Designing an antibody against a Selenomonas DUF3783 protein

The target is a DUF3783 domain-containing protein from Selenomonas, possibly a single domain of it. The site is largely helical, with neighboring strands and loops.

Target sequence: MKKQEESVLLYQFSDEAALAIQEVLRKLRIQASVLEPGAWHQRIGFLFALKGFKPGTSEEEAFDFPYEAVVFHNIKGKRLDQVLQALKDAGIAHIKFKAVTTPFNLHWTLARLCRTMHKEHAYMMERDKNSE

Starting antibody Fv: VH: EVKLEESGGGLVQPGGSMKLSCVASGIEFFIILASWVRQSPEKGLEWVAEIKNAFYGSATHYAASVKGRFTISRDDSKSSVYLQMNNLRPEDTGIYYCTTGNFSVPFLHYWGQGTSLTVSS VL: DIVLTQSPASLAVSLGQRATISCRASESLKVVGVDLLNWFQQRPGQPPKLLIYAASNLHSGVPARFSGSGSGTDFSLNIHPMEEDDTAMYFCQQILRVPVTFGGGTKLEIK

Structure prediction before any mutation:
Amino acid sequence: MKKQEESVLLYQFSDEAALAIQEVLRKLRIQASVLEPGAWHQRIGFLFALKGFKPGTSEEEAFDFPYEAVVFHNIKGKRLDQVLQALKDAGIAHIKFKAVTTPFNLHWTLARLCRTMHKEHAYMMERDKNSE
Amino acid sequence: EVKLEESGGGLVQPGGSMKLSCVASGIEFFIILASWVRQSPEKGLEWVAEIKNAFYGSATHYAASVKGRFTISRDDSKSSVYLQMNNLRPEDTGIYYCTTGNFSVPFLHYWGQGTSLTVSS
Amino acid sequence: DIVLTQSPASLAVSLGQRATISCRASESLKVVGVDLLNWFQQRPGQPPKLLIYAASNLHSGVPARFSGSGSGTDFSLNIHPMEEDDTAMYFCQQILRVPVTFGGGTKLEIK
Repeated sequence: MKKQEESVLLYQFSDEAALAIQEVLRKLRIQASVLEPGAWHQRIGFLFALKGFKPGTSEEEAFDFPYEAVVFHNIKGKRLDQVLQALKDAGIAHIKFKAVTTPFNLHWTLARLCRTMHKEHAYMMERDKNSE
Repeated sequence: EVKLEESGGGLVQPGGSMKLSCVASGIEFFIILASWVRQSPEKGLEWVAEIKNAFYGSATHYAASVKGRFTISRDDSKSSVYLQMNNLRPEDTGIYYCTTGNFSVPFLHYWGQGTSLTVSS
Repeated sequence: DIVLTQSPASLAVSLGQRATISCRASESLKVVGVDLLNWFQQRPGQPPKLLIYAASNLHSGVPARFSGSGSGTDFSLNIHPMEEDDTAMYFCQQILRVPVTFGGGTKLEIK
């Protein structure tokens, strides 16, 4: 079976952080795109340039997500572990918000994905508060 | 269709060991939190252990009653979660269910059929 | 640990009538606007089956006669109309913090 192209979306990173991450990913032959702040209304599948996804329309609501986020496409299992370890080994600061694409979330807007990651993170932090 | 299938239960003597396995299908396993829950007539439903996904360092947590004796682990390449149970006691007797984590949409919460463990001489 | 108190422990309801089961948490189960309380049904000899997640969301494939309500510390499961197949044990579950805890259960029967 042939491998689908691996790719990554970077959202809300500083220019310096994004370049550092892109250099690590380039050495692993992974393409990385840096998203504009206004990308929040676009569907994940469109942002990865997948067939069958049309550009979204910019509607009314402002979206505020001032946190670094990474979305991985076609990167799973041991390959995902390799990528995460390579970022760590290169001294890349911990990225709090990470997601992989699925058949379902490809149809979500970036805004919906970000809100979901924010809730999941808060959920995981709350679980740890009384861990003993 | 999401399915969780447990195996490895049976009869074991006090002080013995047993390893339970759970295989998941129909779900993106590497992005879920996996857990073991047991059930007995005397204690009802009792959460035993959980393991987070790779984004959270596969961190583990245990019920106080099993800490130091049980070890939860996962193999994402096999869509599997395991429970190694050592130094078993009669109070560990029950039906052990594999469960997914309790995530919001798009994740669904699923339970397996359970596997029976009896700790008795 | 978060304690969940279910009431009543046993309930008999006539066919077609409403059954209401309460669950009270020892502390708020809300985080980021979501109440992390689930409801389960368990028929004899079967594993628990998810009915309601996040207090009020109906799980896929569950009949619309099941509904959940409440927020913070006080929650209810409603079954209307009561059907013969609804004879089972019902449990609430909190997933806010480890250890994950369950209510003591409510036995629901046809009157």

Heavy- and light-chain residues carry the prefixes H: and L:, and target residues have none. Numbering runs sequentially along each chain. All structures and outcomes here are computed, not measured.

Problem: What do H:S104D in CDR-H3, L:V34I in CDR-L1 and L:V100T in CDR-L3 do to the starting design?

Solution: Predicted affinity is higher, and all three are kept. L:T100 adds a hydroxyl that hydrogen-bonds to R127, which valine only grazed. The larger L:I34 rests more fully against K119, while H:D104 brushes F104 and W108, where serine had no steady contact. No swap can be credited alone.

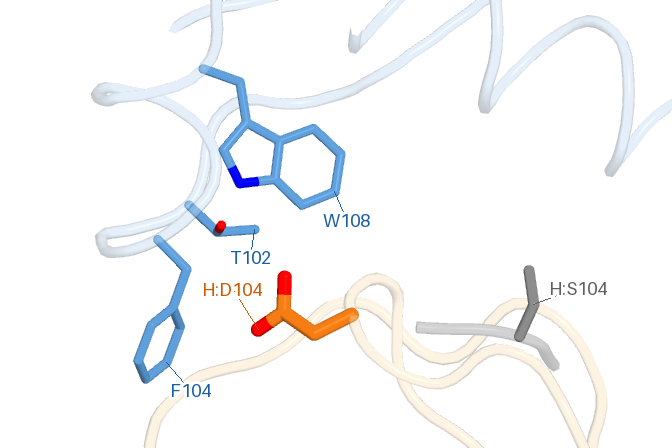
H:S104D near T102, F104 and W108, with the old side chain gray, the new one orange and target residues blue. Throughout, dashed lines are the polar contacts of just the one model drawn; only those that persist from model to model count as bonds in the text.

Problem: How does L:V98Q in CDR-L3 compare with the best design so far?

Solution: It ranks lower and is dropped. Glutamine keeps valine's packing and backbone hydrogen bond with R127, and adds hydrogen bonds to D128 and N130. Elsewhere, H:I32 loses M124. The contacts offer no clear explanation, but extra hydrogen bonds evidently don't guarantee a gain.

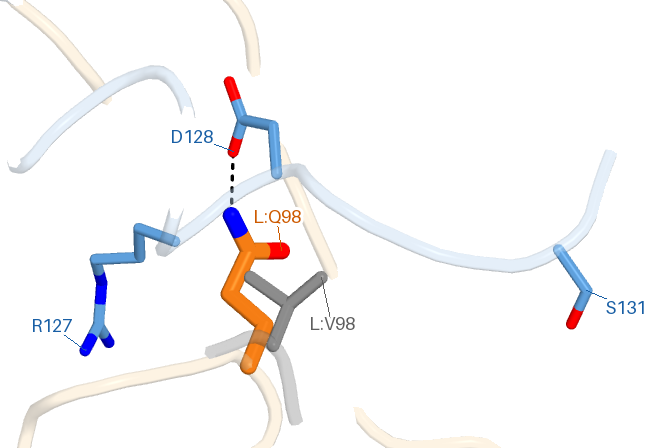
L:V98Q with R127, D128 and S131.

Problem: What happens with H:I32Y in CDR-H1, plus H:K52F and H:F55L in CDR-H2?

Solution: The variant underperforms badly in silico and is discarded. H:Y32 gives up isoleucine's contacts with E120 and M124. H:F52 lies against Y123 and M124 but cannot form lysine's salt bridge to D128. H:L55 stays in the largely hydrophobic patch around F72 and L80, losing L84. The missing charge pair is one plausible cause.

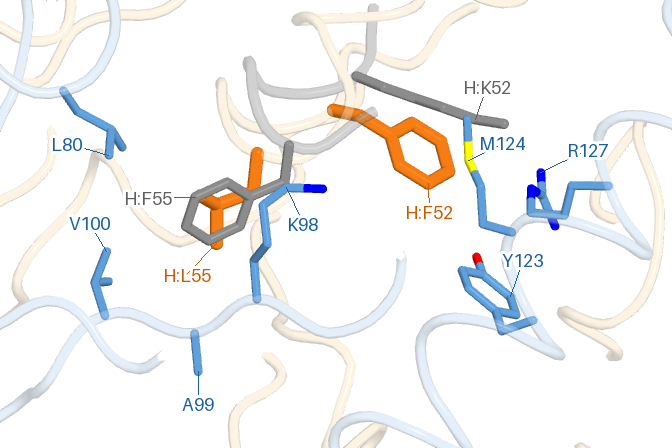
H:F55L and H:K52F with L80, K98, A99, V100, Y123, M124 and R127.

Problem: What about H:F55L alongside L:V31L and L:L36F in CDR-L1?

Solution: This set is predicted to boost binding and becomes the best design so far. H:L55 lets go of L84 and V100 but retains F72, L80, K98 and A99, adding a backbone hydrogen bond to K98. L:L31 reaches Y123 as well as E126, and L:F36 replaces leucine against Y123 with an aromatic ring. H:F103 also gains contact with K119 and Y123. Closer packing around that tyrosine may help, though the swaps aren't separated.

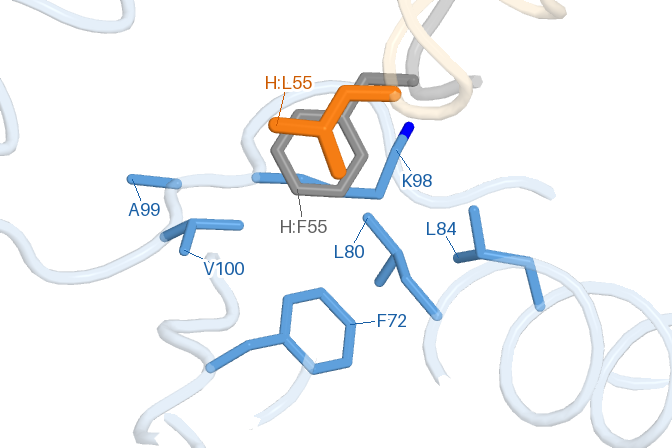
H:F55L among F72, L80, L84, K98, A99 and V100.

Problem: How does H:K52H in CDR-H2 fare alone?

Solution: Predicted affinity is lower, so lysine stays. Histidine still touches M124, but it is shorter and mostly uncharged, and the D128 salt bridge disappears. A new bridge from H:E28 to K76 apparently doesn't compensate. As with phenylalanine here, the result suggests that the positive charge matters.

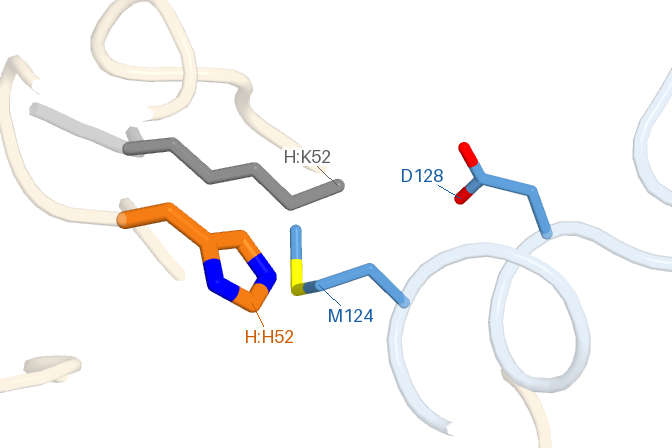
H:K52H beside M124 and D128.

Problem: What follows from H:I32R, H:L55W and H:F103W, one in each heavy-chain CDR?

Solution: The variant ranks far lower and is set aside. H:R32 loses isoleucine's light touch on E120 and M124. H:W55 gains V100 but loses F72 and the hydrogen bond to K98. H:W103 keeps T116 and reaches W108, abandoning K119, E120 and Y123. H:Y56 also parts from E120. The added bulk may disturb the fit.

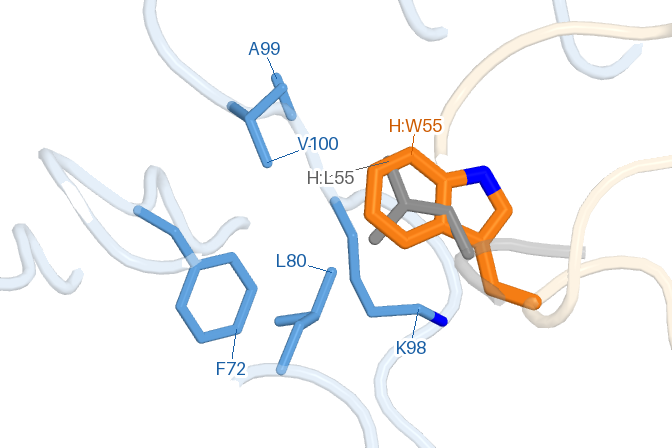
H:L55W with F72, L80, K98, A99 and V100.

Problem: Where do H:Y56D in CDR-H2, L:F36L in CDR-L1 and L:R97K in CDR-L3 take the design?

Solution: They are predicted to diminish binding sharply, and none is kept. H:Y56 hydrogen-bonded to E120 and lay against both it and M124. Aspartate only skims M124, and its charge is a poor match for the acidic E120. L:L36 still meets Y123, and L:K97 preserves the E126 salt bridge while trading R127 for N130. Losing the tyrosine is the likeliest problem.

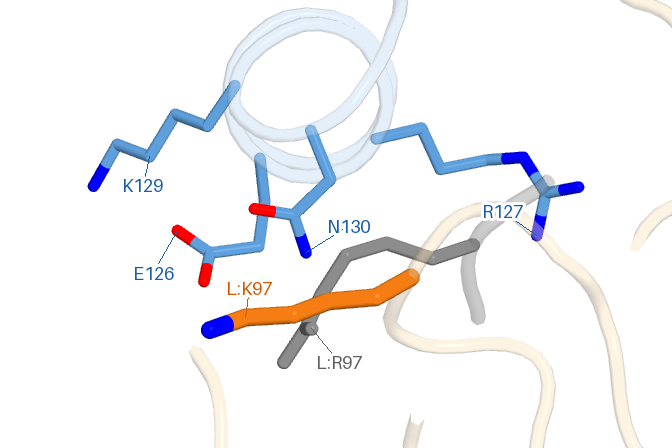
L:R97K with E126, R127, K129 and N130.

Problem: What does H:A54L do in CDR-H2?

Solution: Predicted affinity is about the same, and alanine stays. Leucine settles against L80, D81 and L84, which alanine hardly reached, yet the extra contact brings no clear benefit.

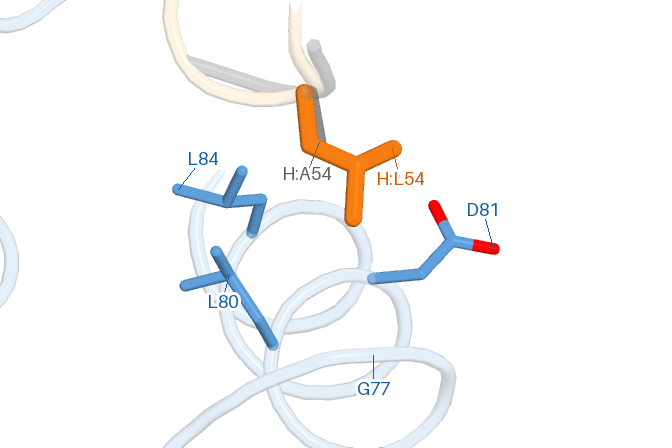
H:A54L near G77, L80, D81 and L84.

Problem: How do H:Y56I in CDR-H2 and L:V32I and L:F36L in CDR-L1 work together?

Solution: Predicted affinity is much lower, and the variant is dropped. H:I56 keeps M124 but loses E120, having no hydroxyl to offer it. L:I32 shifts from K119 to A122, L:L36 remains on Y123, and H:F103 loses K119 and E120. This again points to H:Y56, but both variants that replace it also carry L:F36L, so the blame is uncertain.

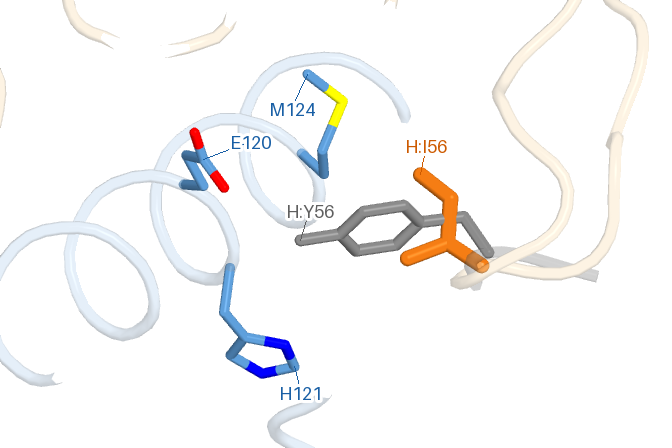
H:Y56I with E120, H121 and M124.

Problem: What comes of H:E50N in CDR-H2, H:D104Y in CDR-H3 and L:L31M in CDR-L1?

Solution: The trio ranks far lower and is not carried forward. Beforehand, H:E50 formed a salt bridge with R127, H:D104 grazed T102, N105 and W108, and L:L31 touched Y123 and E126. Neutral asparagine cannot supply that bridge, but the new complex is too uncertain to read contacts from.

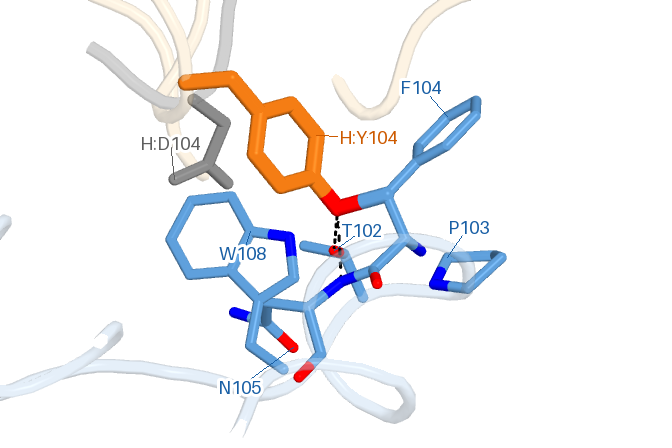
H:D104Y with T102, P103, F104, N105 and W108.

Problem: What is the effect of L:V98T in CDR-L3?

Solution: The ranking is essentially unchanged, so valine remains. Similar in shape, threonine preserves the R127 contacts and adds a hydrogen bond to that residue's backbone. Meanwhile H:F103 loses K119 and Y123, which may offset any gain.

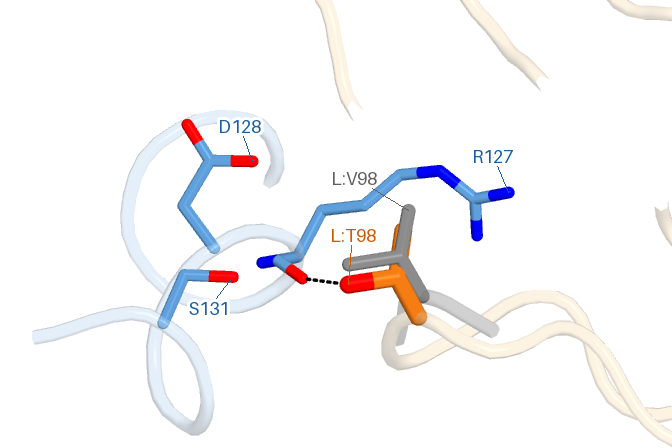
L:V98T with R127, D128 and S131.

Problem: How does H:E28M play out in CDR-H1?

Solution: It outperforms the best design so far in silico and is adopted. Glutamate scarcely touched P103, whereas methionine nestles against both P103 and F104. A flexible, nonpolar side chain probably suits these rings better than a charged one.

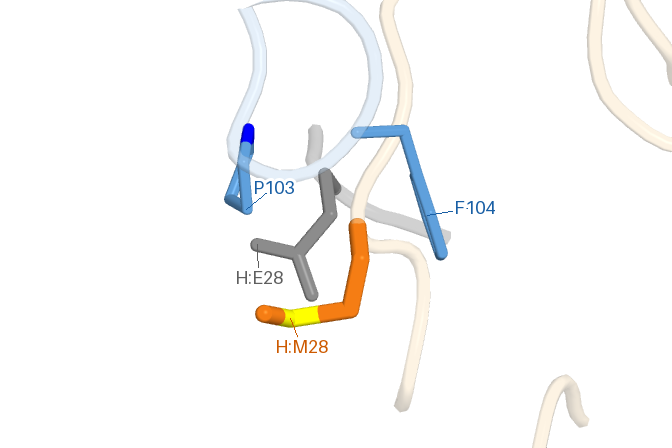
H:E28M beside P103 and F104.

Problem: What does L:L96Y bring to CDR-L3?

Solution: The variant ranks about level, and leucine is retained. Tyrosine touches E126 as leucine did and adds a hydrogen bond, while H:E50 loses its packing against R127. The new bond may merely replace one that E126 made with water.

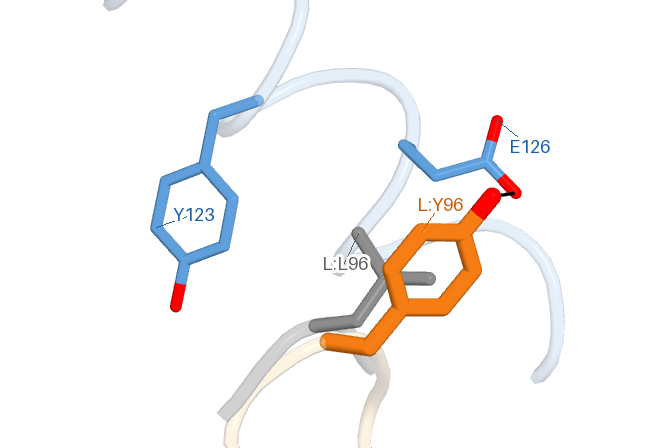
L:L96Y with Y123 and E126.

Problem: What happens with H:F103L in CDR-H3, plus L:I95Y and L:R97N in CDR-L3?

Solution: The variant underperforms in silico and is left behind. Phenylalanine spanned T116, K119, E120 and Y123, but the smaller H:L103 only brushes T116 and E120. L:N97 loses the E126 salt bridge and the R127 contact. L:Y95 keeps the hydrogen bonds to Y123 and R127, which come from its backbone. Either the lost ring or the lost charge could be responsible.

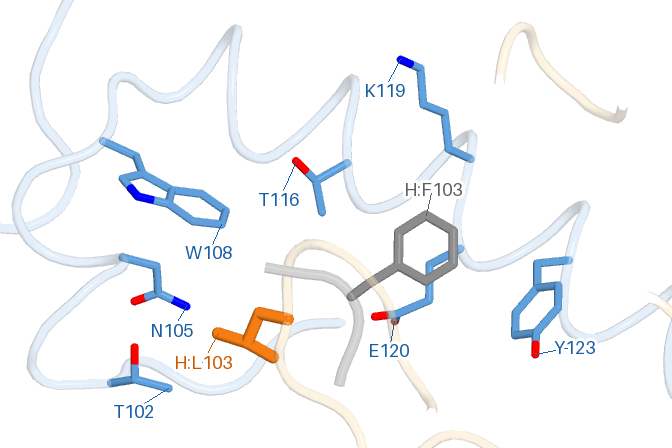
H:F103L with T102, N105, W108, T116, K119, E120 and Y123.

The best design overall is the H:E28M variant, which also carries H:F55L, H:S104D, L:V31L, L:V34I, L:L36F and L:V100T. It ranks far higher than the start, and its interface is modelled with confidence.

Final sequence: VH: EVKLEESGGGLVQPGGSMKLSCVASGIMFFIILASWVRQSPEKGLEWVAEIKNALYGSATHYAASVKGRFTISRDDSKSSVYLQMNNLRPEDTGIYYCTTGNFDVPFLHYWGQGTSLTVSS VL: DIVLTQSPASLAVSLGQRATISCRASESLKLVGIDFLNWFQQRPGQPPKLLIYAASNLHSGVPARFSGSGSGTDFSLNIHPMEEDDTAMYFCQQILRVPTTFGGGTKLEIK

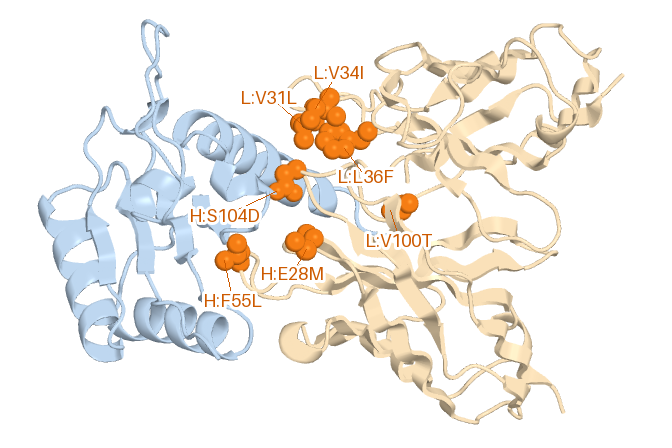
The final complex, with the target pale blue, the binder pale orange and side chains that differ from the start as orange spheres.

So what does this target want? The predictions favor complementary charges along its helix: H:K52 for D128, H:E50 for R127 and L:R97 for E126, with L:T100 offering R127 a hydroxyl. They favor aromatics at H:56, hydrogen-bonding to E120, and at H:103, lying across T116 to Y123, while L:L31 and L:F36 also cover Y123. Nonpolar side chains suit the remaining patches, with H:L55 at F72 and L80, and H:M28 at P103 and F104. Only the preferences at H:28 and H:52 are isolated by single swaps.

The predictions argue against removing those salt bridges or aromatics, placing glutamine at L:98 and, less certainly, putting tyrosine or arginine at H:32 or tryptophan at H:55 and H:103. Extra contacts from H:54, L:96 or L:98 bring no predicted gain.